A minibinder against a Pseudoalteromonas DUF4019 protein

The starting design is an 82-residue minibinder with three helices and a short strand, set against a DUF4019 domain-containing protein from an unclassified Pseudoalteromonas. Its first helix lies across the target's strands, its second meets a loop, and its third helix and tail reach between the target's helices and strands.

Target sequence: MKKQCVLLVFMVFATFNLQANEEQTAATQWLALVDSGDYSLSWQHSGTFFKENVSQDLWVSKLGEVRNPLGDVKSRQQLNRKTFDSLPQLPKGEYVLLQFNTDFANRSESTETVTLKKSDQKWLVIGYFIQ

Starting binder: DEIEEIKKKAKRLLKRLARYAYELISDNNLSEEREKELMRLIDETTEELKKLAEELESSGNKEKEKIGEEIKAKMKFFFPPQ

Predicted structure:
């Protein structure tokens, strides 16, 4: 009786954590490619909608222009997470925006925003910018 | 001097777009009304930037055409592709 109640609570937490962990894990794995300078791979692992609208060469060039001057990541802390069922200029869907406070070797207190879209039961990065 | 005014306008619009996007994600207490307004403002600012980029790319001036291409590239970074 108590064993089944603990299992139910654990399954609910596990399911909720799996969904939140899925988009966070996807973003973290994608950011690791960017942090290591693997910009071509970051494009390859982005969402299909993004890849159809942004060429790999453009992505690599522009991401390099943004990230190369900043240097290595010294720290990154997630600030916020928001979900949307629509975003401007995009079809209706499942979207998550993650915001990070990031210190780079050459610039402190930068804000990174990672946009993810769920497609075919997977969370894939479809946008990234730094302020 | 004309080129500099175009660059200033583009920079102002891109900064405005970034401010709206920042507010949309950073404030967890946005009213539904404010959220819809931010979505509309982002749409309008994005359309302004698209129009400016298209005008520059069709201008026949190589320096203006390059600025238009740069605006389009930067917009693909801010929110998902157009």
């Amino acid at each position: 009786m108590k064993k089944q109640c603990v299992l139910l609570v654990f399954m609910v937490f596990a399911t909720f954590n799996l969904q939140a962990n899925e988009e966070q894990t996807a973003a973290t794995q994608w950011l690791a490619l960017v942090d290591s300078g693997d910009y071509s791979l970051s494009w390859q692992h982005s969402g299909t909608f993004f890849k159809e609208n942004v060429s790999q060469d453009l992505w690599v060039s522009k991401l390099g222009e943004v990230r190369n001057p900043l240097g290595d990541v010294k720290s990154r802390q997630q600030l916020n997470r928001k979900t949307f069922d629509s975003l401007p200029q995009l079809p209706k869907g499942e979207y998550v925006l993650l915001q990070f406070n990031t210190d780079f070797a050459n610039r402190s207190e930068s804000t990174e925003t990672v946009t993810l879209k769920k497609s075919d039961q997977k969370w894939l990065v479809i946008g990234y910018f730094i302020q | 001097d004309e080129i500099e005014e175009i660059k200033k306008k583009a920079k102002r619009l891109l900064k405005r777009l970034a401010r709206y996007a920042y507010e949309l994600i950073s404030d967890n207490n946005l009213s539904e009304e404010r959220e819809k307004e931010l979505m509309r403002l982002i749409d309008e600012t994005t359309e302004e930037l698209k129009k400016l980029a298209e005008e520059l790319e069709s201008s026949g001036n190589k320096e203006k055409e390059k600025i238009g291409e740069e605006i389009k590239a930067k917009m693909k970074f801010f929110f998902p592709p157009q």

Binder Ile25 rests on target Leu97 and Gln99, several polar side chains hydrogen-bond to target Gln89, and binder Glu70 forms a salt bridge with target Lys62. All structures and outcomes here are model predictions, untested by experiment. Each design is built from the running best and compared with it. Substitutions are always in the binder, as are residues not labelled as the target's.

Design 1, K11E/K50L/P80D, is predicted to leave binding about the same and is set aside. Position 11 has no stable target contact either way. Leu50 cannot keep lysine's hydrogen bond to target Gln89, and as the pose shifts, Asp80 leaves proline's place on target Leu90 and Ile126. New packing by Ile25 and Phe77 may compensate.

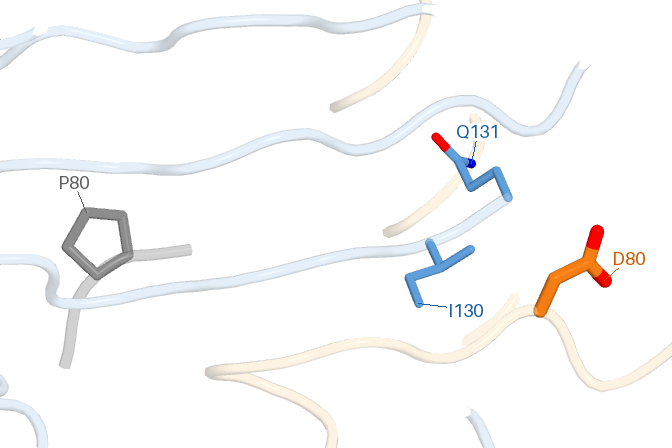
P80D near target Ile130 and Gln131, with the old binder laid onto the new pose, the old side chain gray, the new one orange and target residues blue. Only one of the repeated predictions is pictured each time, with dashes for its possible hydrogen bonds; only those that persist from model to model count as bonds in the text.

Design 2, T46I/P81L, is predicted to strengthen binding and becomes the running best. Isoleucine lies against target Gln89 as threonine did, Leu81 loosens proline's contact with target Asn53, and Glu35 gains a salt bridge to target Lys82. These contacts do not clearly explain the gain.

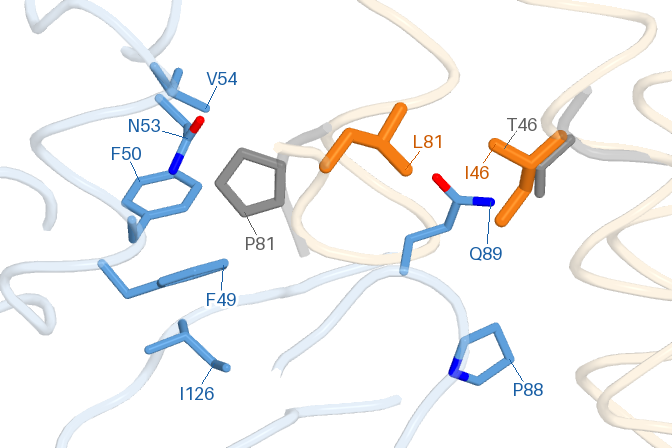
T46I and P81L with target residues including Asn53, Pro88 and Gln89.

With L17F/K76F, design 3 strengthens predicted binding, and both substitutions carry forward. Phe17 reaches target Phe129, where leucine had no lasting contact. In a shifted pose, Phe76 trades lysine's hydrogen bond to the target's Asn53 backbone for packing against target Phe49, Phe50, Asn53 and Val54. Covering aromatic surface plausibly helps, though either ring could be responsible.

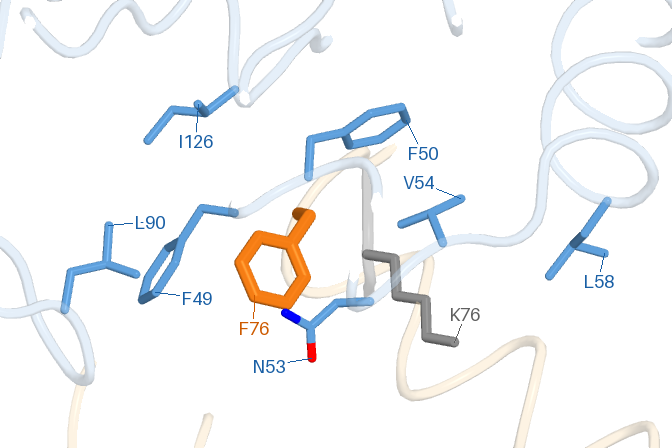
K76F beside target Phe49, Phe50, Asn53 and Val54.

Design 4, D27N/N28H/F77T, is predicted to weaken binding greatly and is dropped. Thr77 makes a backbone hydrogen bond with target Tyr128 but gives up the ring's packing on target Phe50, Val54 and Trp59, a patch that probably suits a larger, nonpolar residue. Asn27 also loses a backbone hydrogen bond to target Lys82, while His28 keeps the bond to target Asn80.

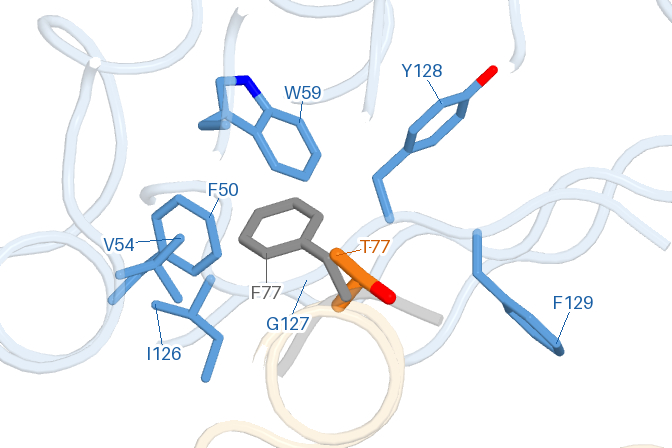
F77T among target Phe50, Val54, Trp59 and Tyr128.

F78N alone, in design 5, is predicted to strengthen binding and is kept. Like phenylalanine, asparagine rests on target Phe129, and it bonds to the target's Ile130 backbone through its side chain, replacing a bond between backbones. A small amide may suit this strand edge, where backbone groups offer polar partners.

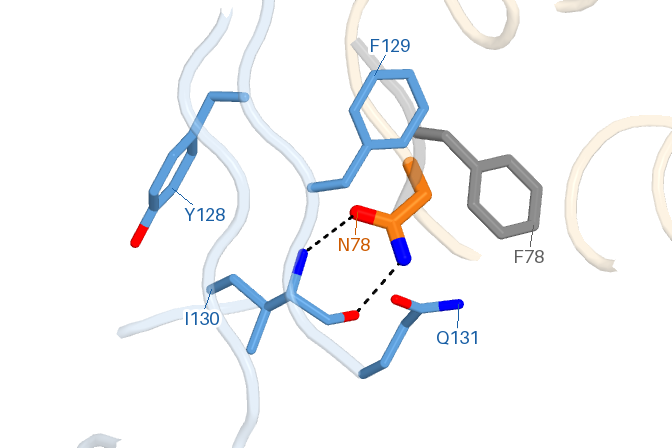
F78N alongside target Tyr128, Phe129, Ile130 and Gln131.

Design 6, N28K, makes little predicted difference, so Asn28 stays. Lysine exchanges the hydrogen bond to target Asn80 for one to the target's Leu79 backbone, apparently an even trade.

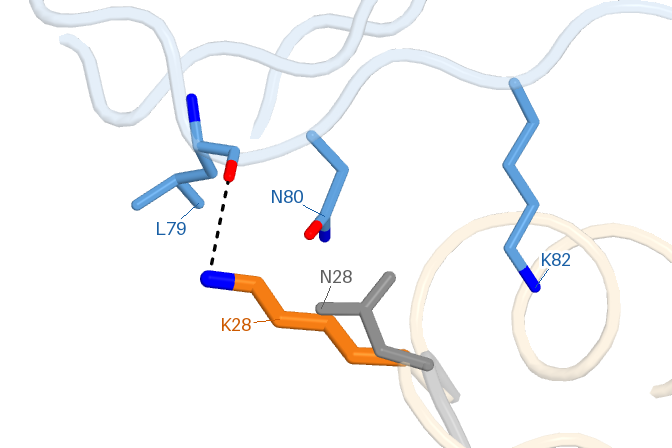
N28K near target Leu79, Asn80 and Lys82.

Design 7 combines A21V/I25V/P80D and is predicted to strengthen binding, making it the running best. Val21 reaches target Phe129, which alanine did not. Val25 stays on target Leu97 and Gln99 but gives up isoleucine's contacts with target Asn80 and Lys82. Asp80, which has the backbone NH that proline lacks, pairs with the target's Ile130 backbone. P80D brought no evident gain in design 1, so any benefit may depend on its surroundings.

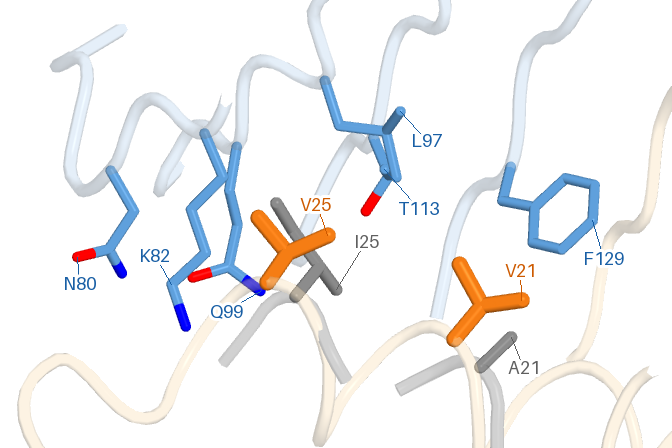
A21V and I25V with target residues including Leu97, Gln99 and Phe129.

In design 8, D43E/D80V leaves predicted binding essentially unchanged and is not kept. Glu43 preserves aspartate's contacts with target Pro88 and Gln89. Val80 retains the backbone bond to target Ile130, suggesting that this position does not need its charge.

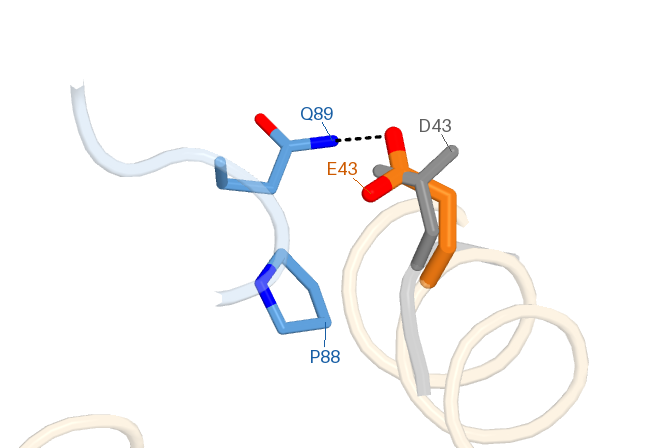
D43E beside target Pro88 and Gln89.

M39F/K50R, design 9, is predicted to bind about as well as the running best, which stands. Phe39 adds target Leu87 to methionine's contacts with target Phe84 and Pro88, while Arg50 loses the hydrogen bond to target Gln89. The effects may be small or may cancel.

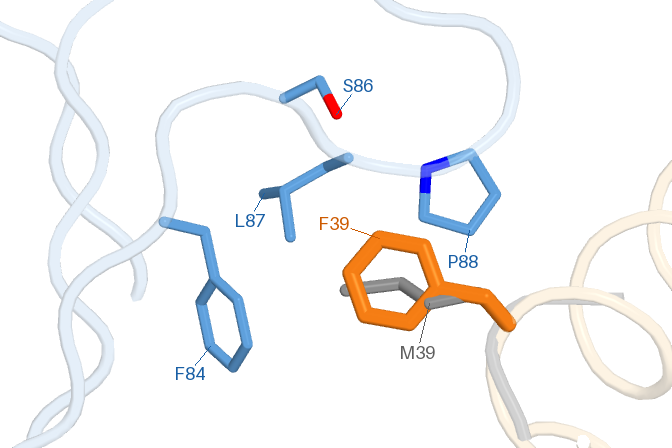
M39F near target Phe84, Leu87 and Pro88.

Design 10, E70K/A73E/L81Q, sharply weakens predicted binding and is discarded. Lys70 replaces the salt bridge to target Lys62 with two positive charges side by side. Glu73 touches target Leu58, where alanine touched target Val54. Gln81 abandons leucine's packing, which by now includes target Val66, Leu70 and Ile130. Repulsion and lost nonpolar contact are both likely costs.

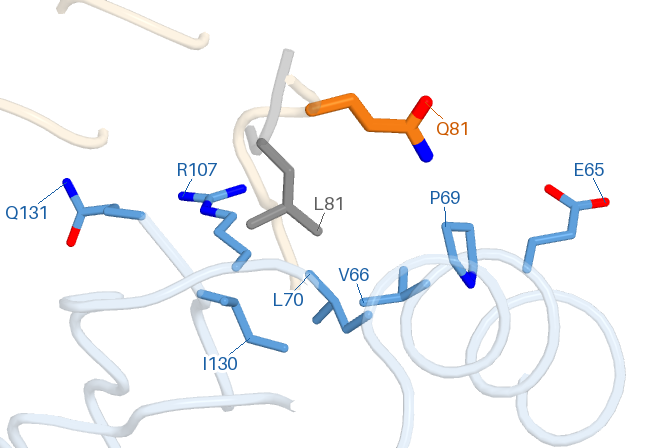
L81Q with target Val66, Leu70, Arg107 and Ile130.

For design 11, K50L/F77M, predicted binding holds level and neither substitution is kept. Leu50 again loses the bond to target Gln89. Met77 leaves target Phe50 but keeps target Val54, Trp59 and Lys62 and adds target Leu58, so a flexible hydrophobic chain seems able to replace the ring.

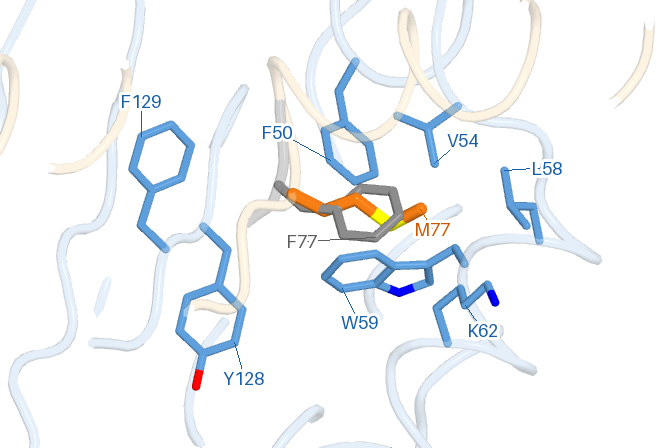
F77M among target Phe50, Val54, Leu58, Trp59 and Lys62.

Design 12, S26H/L81Y, is predicted to be neutral and is set aside. His26 hydrogen-bonds to target Asn80 and Gln99, which serine only grazed. Tyr81 stays on target Val66 and Leu70 and bonds to the former's backbone, but loses target Ile130 and Gln131. Extra hydrogen bonds need not help, since polar groups must shed water to form them.

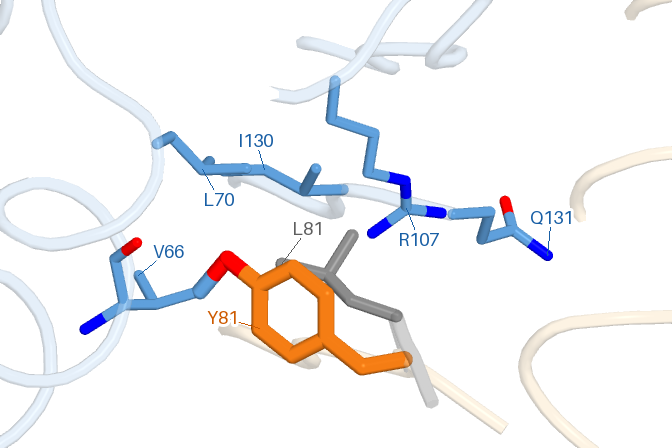
L81Y beside target Val66, Leu70 and Arg107.

Design 13, N28D/E35G/F76L, is predicted to weaken binding substantially and is dropped. Asp28 loses the hydrogen bond to target Asn80, Gly35 gives up a faint touch on target Phe84, and Leu81 slips off target Val66 and Leu70. Leu76 keeps phenylalanine's partners, so its contacts do not explain the loss. Glycine may also destabilize the second helix.

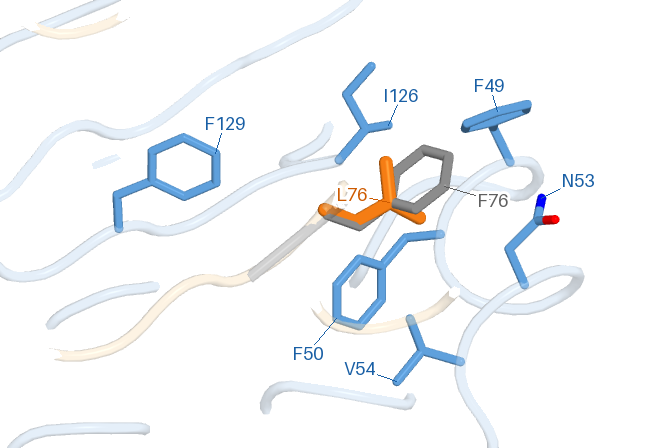
F76L near target Phe49, Phe50, Asn53 and Val54.

With L24Y/V25T, design 14 shows much weaker predicted binding and is not carried forward. Tyr24 keeps leucine's contacts with target Lys82 and Phe84, while Thr25 holds target Leu97 but loses target Gln99. Packing by Val21, Met39 and Asp43 also suffers. Added bulk or new hydroxyl groups may disturb this largely nonpolar face.

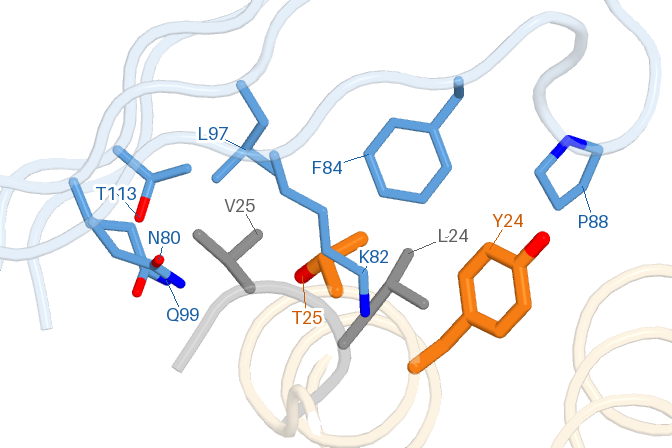
L24Y and V25T with target Lys82, Phe84, Leu97 and Gln99.

Design 15, A10G/A18G/F77M, has no clear predicted effect, leaving the running best in place. Position 10 makes no lasting target contact. Gly18 keeps the backbone bond to target Gln131 but lacks the methyl group that met target Phe129. Met77 sits as in design 11.

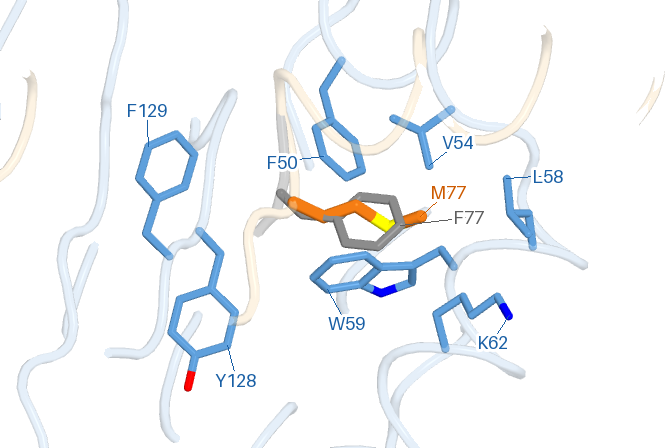
F77M with target Val54, Leu58, Trp59 and Lys62.

R19S/K50R/A73H, design 16, is predicted to weaken binding and is discarded. Position 19 only brushes target Gln131 either way, and Arg50 loses the bond to target Gln89. His73 extends beyond alanine's contact with target Val54 to target Asn53, Ser55 and Leu58, while Phe79 loses target Trp59. Since design 9 tolerated K50R, crowding at position 73 is one possible cause.

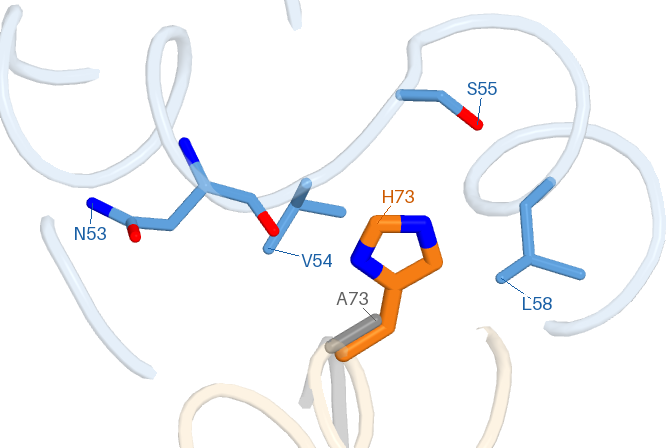
A73H beside target Asn53, Val54, Ser55 and Leu58.

In design 17, M39I/F77W/D80F is predicted to weaken binding severely and is dropped. Ile39 loses target Phe84. Trp77 leaves the target's helices for target Leu87, Pro88 and Leu90, while Phe80 gives up the backbone bond to target Ile130 and settles against target Trp59 and Lys62. The larger rings appear to rearrange the tail, and Phe17 and Phe76 lose packing too.

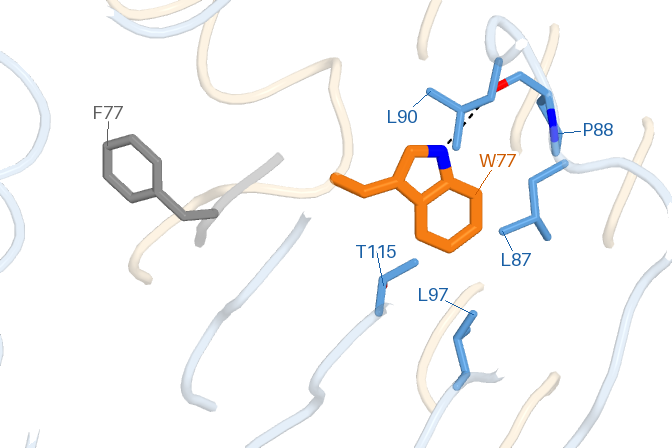
F77W near target Leu87, Pro88 and Leu90, with the old binder laid onto the new pose.

Design 18, K72R/M75I/F77M, is predicted to strengthen binding and becomes the running best. Arg72 and Ile75 only skim target Asn53 and Phe129, respectively, as their predecessors did. Met77 again swaps target Phe50 for target Leu58. F77M appeared in two neutral designs, so its companions may matter, but the contacts do not show how.

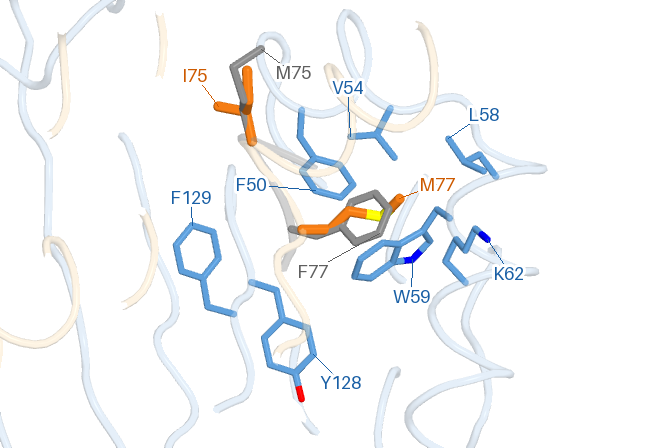
M75I and F77M with target Val54, Leu58, Trp59, Lys62 and Phe129.

Design 19, M39L, leaves predicted binding much as it was, and Met39 stays. Leucine, similarly sized and nonpolar, covers the same target Phe84 and Pro88.

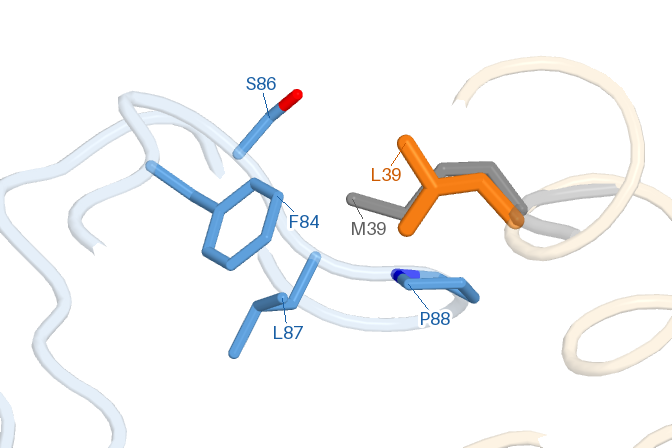
M39L beside target Phe84 and Pro88.

The overall best is design 18, predicted to bind far more strongly than the start, with a confidently modelled interface. It carries L17F/A21V/I25V/T46I/K72R/M75I/K76F/F77M/F78N/P80D/P81L.

Final binder: DEIEEIKKKAKRLLKRFARYVYELVSDNNLSEEREKELMRLIDETIEELKKLAEELESSGNKEKEKIGEEIRAKIFMNFDLQ

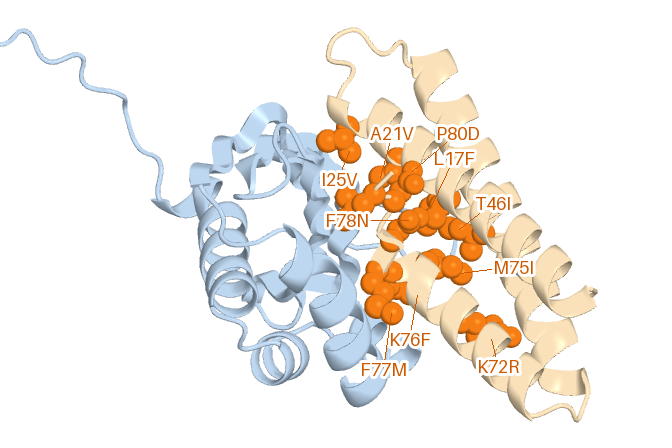
The final complex, with the target pale blue, the binder pale orange and side chains that differ from the start as orange spheres.

The predictions favor a binder that pairs its backbone with the target's strand at Tyr128 and Ile130 and surrounds that pairing with hydrophobic side chains. Asparagine is preferred to phenylalanine at position 78, the only gain traced to a single substitution, and position 80 accepts aspartate or valine. Around them, the favored arrangement puts Phe76 on target Phe50, methionine or phenylalanine at 77 on target Val54 and Trp59, and Phe79 and Leu81 on target Val66 and Ile130.

On the helices, the predictions favor Phe17 and Val21 over target Phe129, nonpolar residues at 24, 25 and 39, a small residue at 73, and Glu70 opposite target Lys62. Polar side chains at 43, 47 and 50 meet target Gln89, though the bond from Lys50 seems dispensable. The features to avoid are less certain because each came with other substitutions: small or amide-bearing polar residues at 25, 77 or 81, positive charge at 70, glycine at 35, and tryptophan at 77 together with phenylalanine at 80.